The binder covers a helical patch on a DUF4142 domain-containing protein from Pedobacter, where a few nonpolar side chains lie among lysines, amides and a glutamate.

Target sequence: MKKILLISTIAIGALSFQACQTADKKSSTLKDSVGGDTTMVNGNHVTGSESTQSGLDESGSTFLRKAAVGGIMEVEASKIAIKNASNQEVKNFAAKMLEDHSKANAELKELARNKKVITPEALPADDQIHIDAMKKLTGAEFDKHYIGMMVTDHDKTVALFKEGSANRDADLKQWATKTLSVIEEHDEIAKKIALSLK

Starting minibinder, 86 residues: GLSEEEKEEAFIRSYVKANKAKRAVAGIEDLRLQRRELEKKMRKLMKEVPGEVAEDVAEMFEEELDNFMRAMRREQERRRRGGGPR

Computed backbone of the complex, before any changes:
């Protein structure tokens, strides 16, 4: 057994992420049950007690929140793949995914902060269950599952980022357009690997 | 020392950096030069690796180097036979 596999058999990353995200989520839940999904429709306007608006309409805010969850998922899945994949091209892809999505996640956090949009820092429970189940797979079974997941998730993310690239906010449009190119490259690579795993 | 989680994170970070180094040298056509340049980049990366994981990372770098060079030799042979996409 590789030394890497021994180190990785403990679900350390998921546990650590849960602890941090739980603290942030508790704080977020107290204040943002209104702000995220149900704020005013795009429009307007809010009212509420504060006079200040975020810099994004509802579609832009929703885009950033969905992109945040997807980026966390891609990073967590790819950390597992570096440890559990057996195919070398799958491992190489996972390392690229981890690098590229970690960078995109940091950029997204800065964009969201500048636009005063709160984004999730933890996976939803169903996504976390999926990540935990992936940790139990090894060998060719892991390789097929991870690559199939990457193809499916990147097809969805391409569509999401096409929506973001049409947003009226110039900063969000620019970031989504730049990042869409990276996501399309990932999707192409994942599909190529999927064919080779047959 | 480092916790087990911190050791794992350091190992994964080293893996990602080695993979980036492989991409940086992938365009070098001379296999001997390509290997030498990747080895040089990996030695530089080893200076950043915490001592507590250095042996594991060095072993992993050797494996990644060997796997990379095997893949590059195979790709070069495909291009010489004209069986590639050309």
């Amino acid at each position: 057994m590789k030394k890497i596999l021994l180190i990785s058999t403990i679900a350390i990353g998921a546990l650590s992420f849960q602890a941090c995200q739980t603290a942030d989520k508790k704080s977020s839940t107290l204040k943002d049950s209104v702000g995220g999904d149900t704020t005013m429709v795009n429009g307007n306007h809010v009212t509420g007690s504060e006079s200040t608006q975020s810099g994004l309409d509802e579609s832009g805010s929703t885009f950033l929140r969905k992109a945040a969850v997807g980026g966390i998922m891609e990073v967590e899945a790819s950390k597992i793949a570096i440890k559990n994949a057996s195919n070398q091209e799958v491992k190489n892809f996972a390392a690229k995914m981890l690098e590229d999505h970690s960078k995109a996640n940091a950029e997204l956090k800065e964009l969201a902060r500048n636009k005063k949009v709160i984004t999730p820092e933890a996976l939803p429970a169903d996504d976390q269950i999926h990540i935990d189940a992936m940790k139990k797979l090894t060998g060719a079974e892991f390789d097929k599952h991870y690559i199939g997941m990457m193809v499916t998730d990147h097809d969805k993310t391409v569509a999401l980022f096409k929506e973001g690239s049409a947003n009226r906010d110039a900063d969000l449009k620019q970031w989504a357009t730049k990042t869409l190119s990276v996501i399309e490259e990932h999707d192409e690579i994942a599909k190529k690997i999927a064919l080779s795993l047959k | 020392g480092l916790s087990e989680e911190e050791k794992e994170e350091a190992f994964i970070r080293s893996y990602v950096k080695a993979n980036k180094a492989k991409r940086a040298v992938a365009g070098i056509e001379d296999l001997r030069l390509q290997r030498r340049e990747l080895e040089k980049k990996m030695r530089k990366l080893m200076k950043e690796v915490p001592g507590e994981v250095a042996e594991d990372v060095a072993e992993m770098f050797e494996e990644e180097l060997d796997n990379f060079m095997r893949a590059m030799r195979r790709e070069q042979e495909r291009r010489r036979r004209g069986g590639g996409p050309r």

Every structure and outcome here is a computed view of the interface, with no lab measurement behind it.

At the start, binder helix 1 runs along the target from K79 to E99, while helix 3 reaches target Q88. Each mutant is made from, and compared with, the best design so far, which I call the baseline. Changes always refer to binder residues.

## Mutant 1: I12A

I12A is predicted to be strongly unfavorable for binding. In helix 1, binder I12 rests against target K79, whose long hydrocarbon stem makes a reasonable nonpolar partner. With alanine, no reliable binding arrangement emerges, probably because a methyl group cannot fill that space.

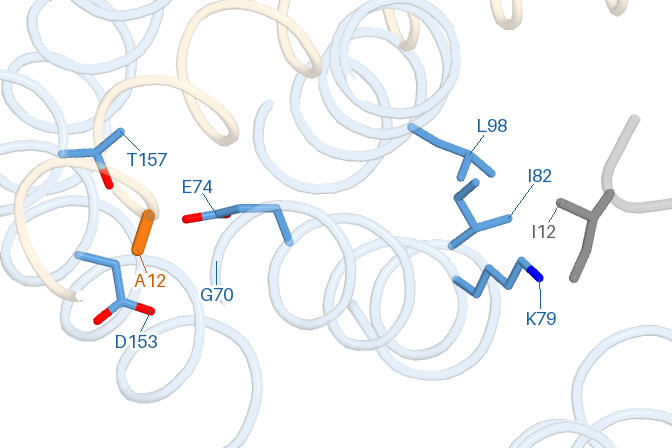
I12A laid onto the baseline pose, with the old side chain gray, the new one orange and target residues, including K79, I82 and L98, blue. Dashes in these pictures mark polar contacts in a single prediction; the text counts only contacts that most of the models share.

## Mutant 2: E8K

After E8K, the binder is expected to hold the target far more loosely than the baseline does. Binder E8, early in helix 1, lies against target K83 and forms a salt bridge with it. The mutant cannot be placed with confidence, plausibly because attraction has become repulsion.

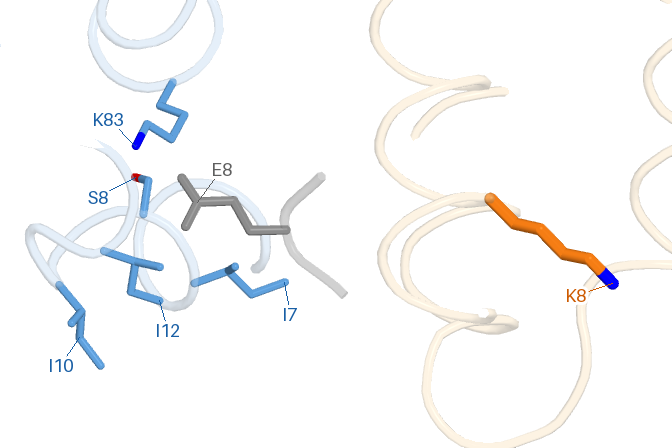
E8K laid onto the baseline pose, with target residues including I7, S8 and K83.

## Mutant 3: R13M

The R13M mutant is a better predicted binder and becomes the baseline. Neither side chain at this helix 1 position makes steady contact with the target here. However, the pose shifts and binder E9 gains a salt bridge to target K79, so the benefit may be indirect.

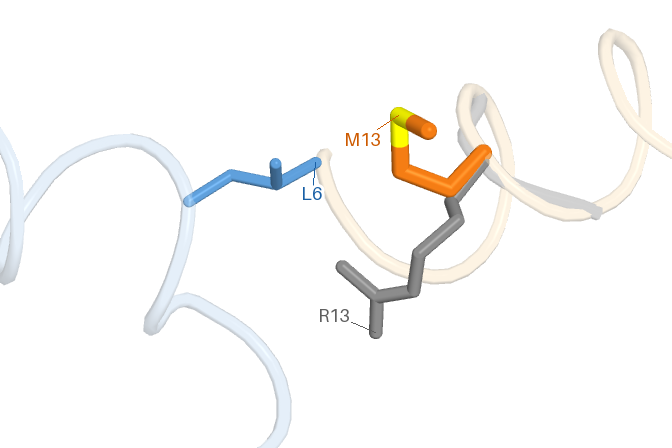
R13M with target L6, the old binder laid onto the new pose.

## Mutant 4: Y15F+K20R

Modeling suggests that Y15F+K20R gains affinity, and both helix 1 changes are carried forward. Binder F15 lacks the tyrosine hydroxyl but keeps its ring against target I82, K91 and A95. Binder R20 preserves the salt bridge to target E99, though without the lysine's packing in this shifted pose. These contacts do not explain the gain, and neither change can be credited alone.

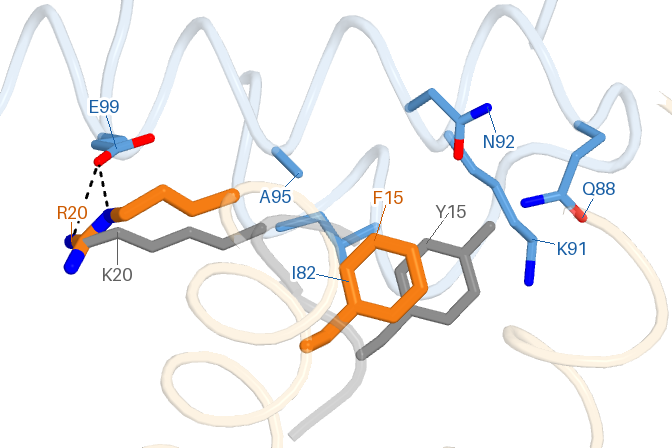
Y15F+K20R with target I82, Q88, K91, N92, A95 and E99.

## Mutant 5: N67I

The computed effect of N67I is highly unfavorable. Binder N67, in helix 3, sits against target Q88 and hydrogen bonds to it. Isoleucine has no polar group to do that job. It makes no lasting contact, and the binder adopts a different pose.

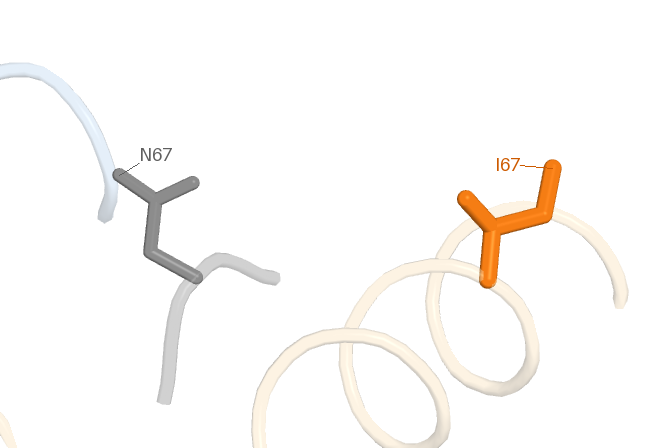
N67I, the old binder laid onto the new pose, with no target residue close enough to draw.

## Mutant 6: E8Y+N67D

With E8Y+N67D, the predicted grip is much looser than the baseline's, and no clear pose emerges. In this baseline, binder E8 touches target L6 and pairs with target K83, while binder N67 bonds to target Q88. Tyrosine removes a charge and aspartate removes a hydrogen bond donor, so either could be responsible.

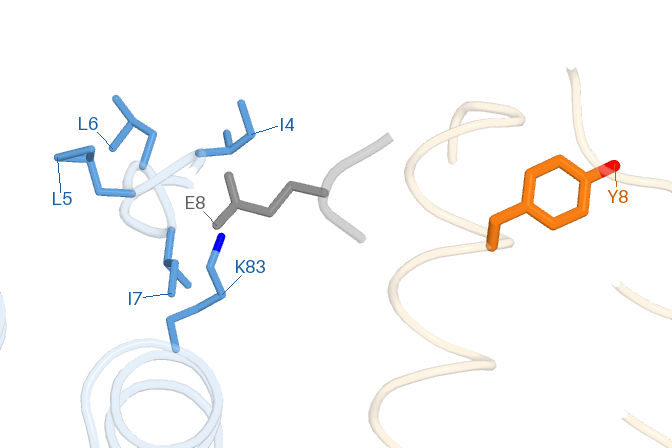
E8Y laid onto the baseline pose, with target I4, L5, L6, I7 and K83.

## Mutant 7: E9W+V16N

E9W+V16N is modeled as a far worse binder, with its placement uncertain. Tryptophan cannot keep the salt bridge from binder E9 to target K79. Asparagine puts a polar amide where binder V16 nestles against target A95, L98 and E99. Both look costly, but their effects cannot be separated.

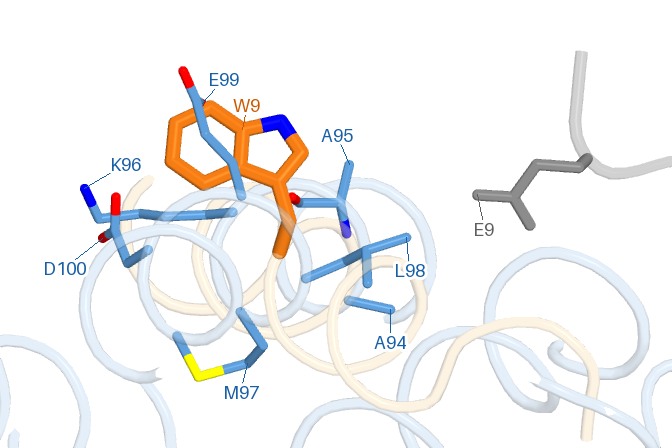
E9W laid onto the baseline pose, with target residues A94 through D100.

## Mutant 8: F11W

The binder gains predicted affinity with F11W, which joins the baseline. Binder F11, in helix 1, touches target I4 in the starting design but has no steady partner by this stage. The larger indole just grazes target I82 and K83. Extra coverage may help, although such light contact is a thin explanation.

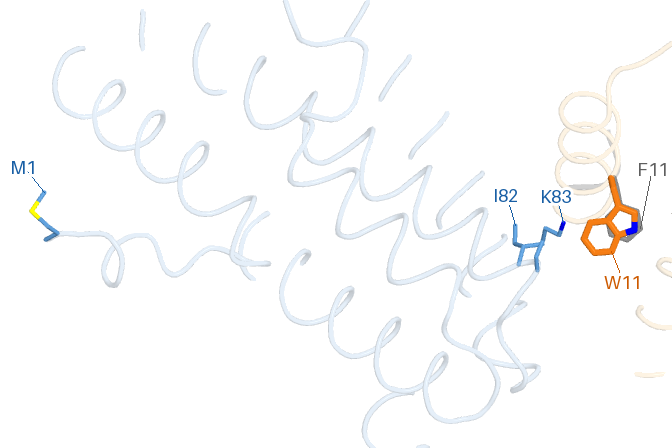
F11W with target M1, I82 and K83.

## Mutant 9: N19Q

N19Q comes out as very unfavorable in the prediction. Binder N19, in helix 1, hydrogen bonds to target N92 and leans on target A95. Glutamine keeps only the A95 contact, suggesting that its extra methylene misplaces the amide.

The pose also shifts. Binder R20 stops packing against target E99, and binder K22 loses its hydrogen bond to target N92. Binder R23 is no longer near the like charge of target K96, but any relief is apparently too small to compensate.

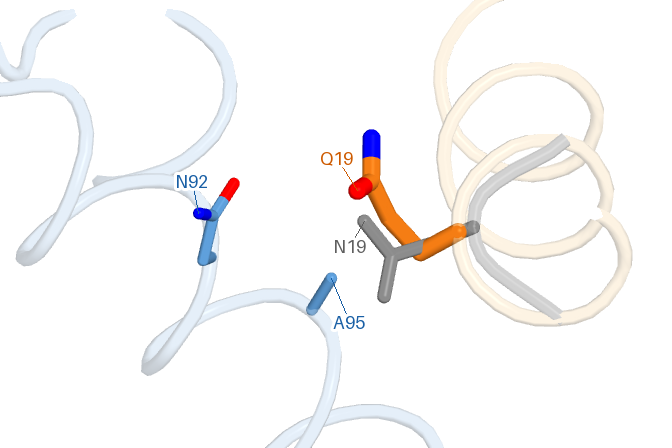
N19Q with target N92 and A95, the old binder laid onto the new pose.

## Mutant 10: I12D

After I12D, the modeled hold is far weaker, and the binder has no dependable pose. Binder I12 now lies against target K79 and K83. An acid might seem a natural partner for lysines, but this result and I12A together suggest that the position needs nonpolar bulk against their stems.

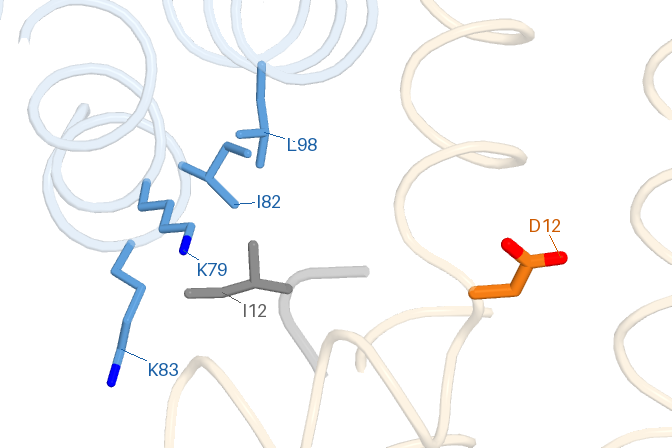
I12D laid onto the baseline pose, with target K79, I82, K83 and L98.

## Mutant 11: R23Y

The R23Y mutant is predicted to bind much worse than the baseline. Binder R23, further along helix 1, forms a salt bridge with target E99 despite sitting near positively charged target K96. Tyrosine leaves the pose unresolved. The bridge may outweigh the repulsion, or the ring may simply fit poorly.

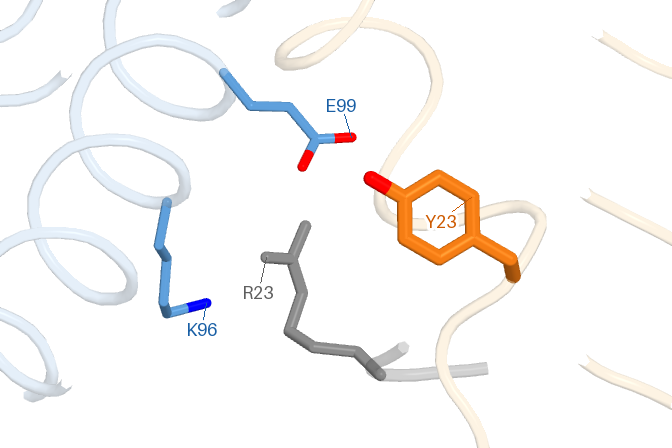
R23Y laid onto the baseline pose, with target K96 and E99.

## Mutant 12: E8G+E9W

Modeling points to a large loss of affinity with E8G+E9W. The binder gives up the acids that pair with target K83 and K79, and no convincing complex results. Glycine may also destabilize helix 1. Since E9W again comes with another change, its own cost remains unknown.

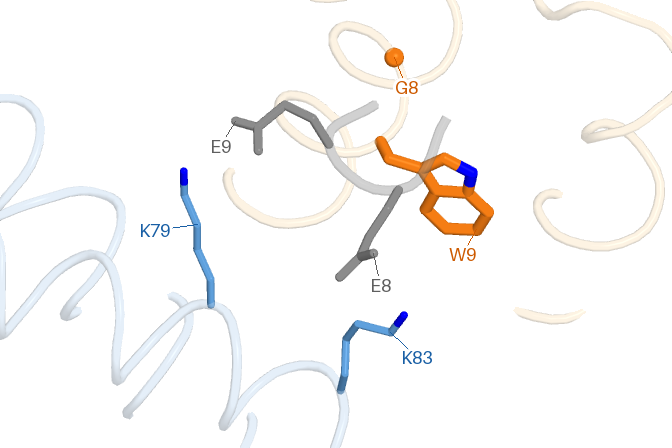
E8G+E9W laid onto the baseline pose, with target K79 and K83.

## Mutant 13: F15V+N67D

For predicted binding, F15V+N67D is strongly unfavorable, leaving the binder's position in doubt. Valine is probably too small to span target I82, K91 and A95 as binder F15 does. Aspartate meanwhile replaces the amide that meets target Q88. The loss cannot be assigned to one change.

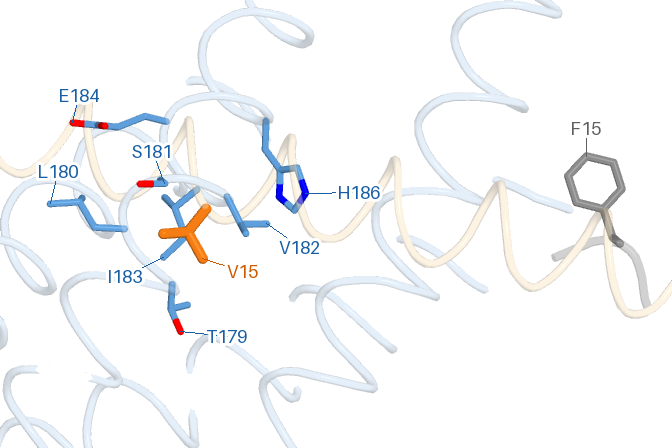
F15V laid onto the baseline pose, with target residues including T179, L180 and I183.

## Mutant 14: N67T

With N67T, the binder is expected to hold on much less tightly. Threonine is polar, yet it does not maintain the asparagine's contact with target Q88. In the shifted pose, binder W11 settles against target I82, but the hydrogen bonds from binder K22 to target N92 and from binder E64 to target Q88 disappear. Taken with N67I, this suggests that the amide's reach and shape matter.

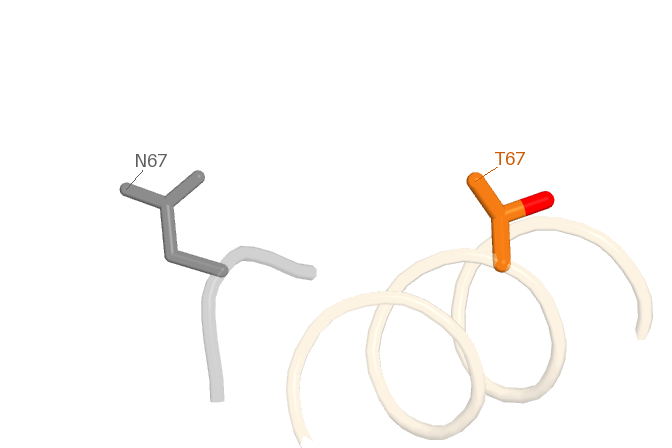
N67T, the old binder laid onto the new pose, with no target residue near enough to show.

## Mutant 15: E8D

E8D is predicted to bind about as well as the baseline, which keeps E8. The pose shifts, but aspartate retains the packing and salt bridge with target K83. Negative charge seems more important here than side chain length.

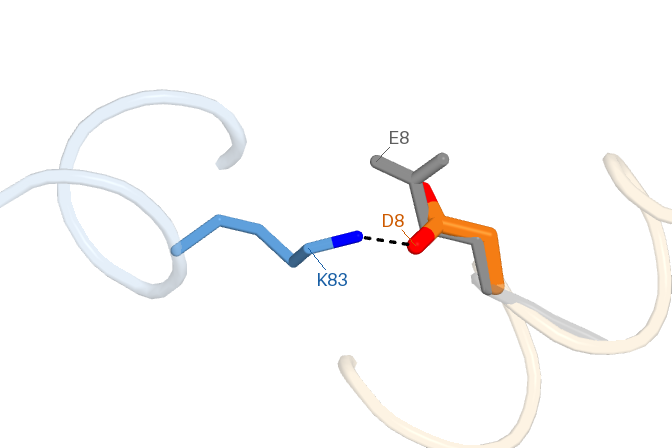
E8D with target K83, the old binder laid onto the new pose.

## Mutant 16: F15E+R20N

Computed affinity falls sharply with F15E+R20N, and no trustworthy pose remains. Glutamate puts a charge where the ring of binder F15 covers target I82, K91 and A95. Asparagine cannot reproduce the salt bridge from binder R20 to target E99. Either or both could account for the drop.

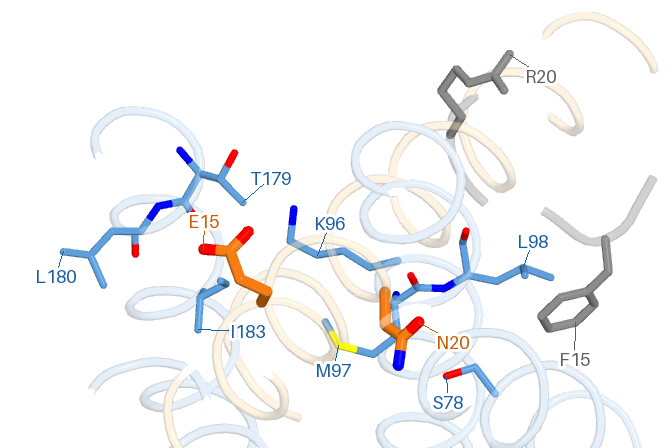
F15E+R20N laid onto the baseline pose, with target residues including K96, M97 and L98.

## Mutant 17: E8K

On the current baseline, E8K is again predicted to be highly unfavorable. Binder E8 still pairs with target K83, and reversing its charge once more leaves the binder without a clear placement. The changes adopted in between do not appear to make this pairing dispensable.

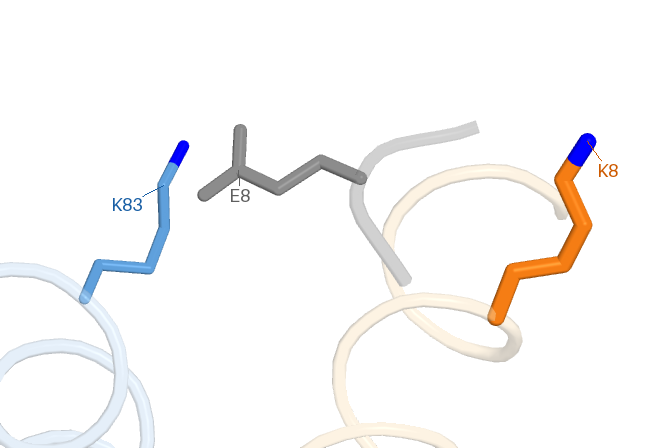
E8K laid onto the baseline pose, with target K83.

## Mutant 18: V16L

After V16L, the predicted hold is far looser than the baseline's. Leucine touches target A95, L98 and E99, just as binder V16 does, so the partners alone do not explain the loss. The pose is different, however, perhaps because the longer side chain keeps helix 1 from seating as before.

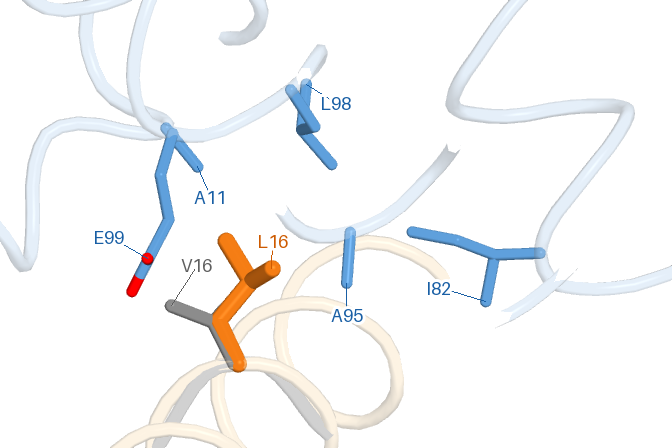
V16L with target A11, I82, A95, L98 and E99, the old binder laid onto the new pose.

## What this target wants

The best design overall is R13M+Y15F+K20R+F11W. It is predicted to bind far better than the start, and its interface is modeled with confidence.

Final sequence: GLSEEEKEEAWIMSFVKANRAKRAVAGIEDLRLQRRELEKKMRKLMKEVPGEVAEDVAEMFEEELDNFMRAMRREQERRRRGGGPR

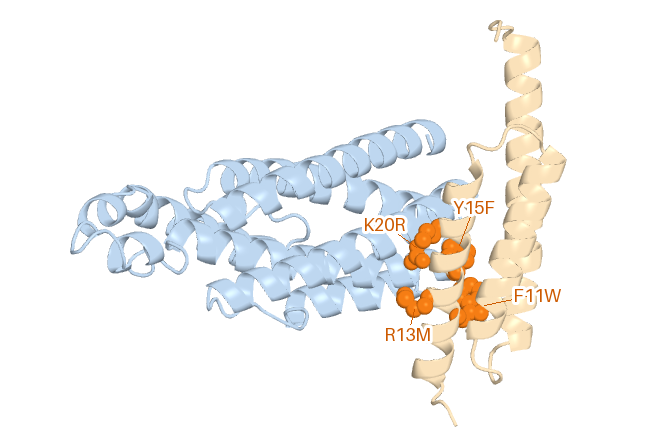
The whole final complex, with the target pale blue, the binder pale orange and the side chains that differ from the start as orange spheres.

The predictions favor a closely fitted nonpolar center on binder helix 1. That means I12 against target K79 and K83, an aromatic ring at 15 over target I82, K91 and A95, and compact V16 against target A95, L98 and E99. Alongside these, they prefer tryptophan at binder position 11 and methionine at 13, which touches target L98 in the final complex.

Around that center, they favor complementary charges. Binder position 8 takes either acid opposite target K83, binder E9 pairs with target K79, and binder R20 and R23 meet target E99. The evidence is firmest at 8 and 23, which are changed on their own. Asparagine is preferred at binder positions 19 and 67, bonding to target N92 and Q88 with support from binder K22 and E64.

The predictions argue against reversing the charge at binder position 8, shrinking or charging 12, and trading the arginine at 23 for tyrosine. They also call for care with mild-looking swaps, since V16L, N19Q and N67T each carry a large computed cost.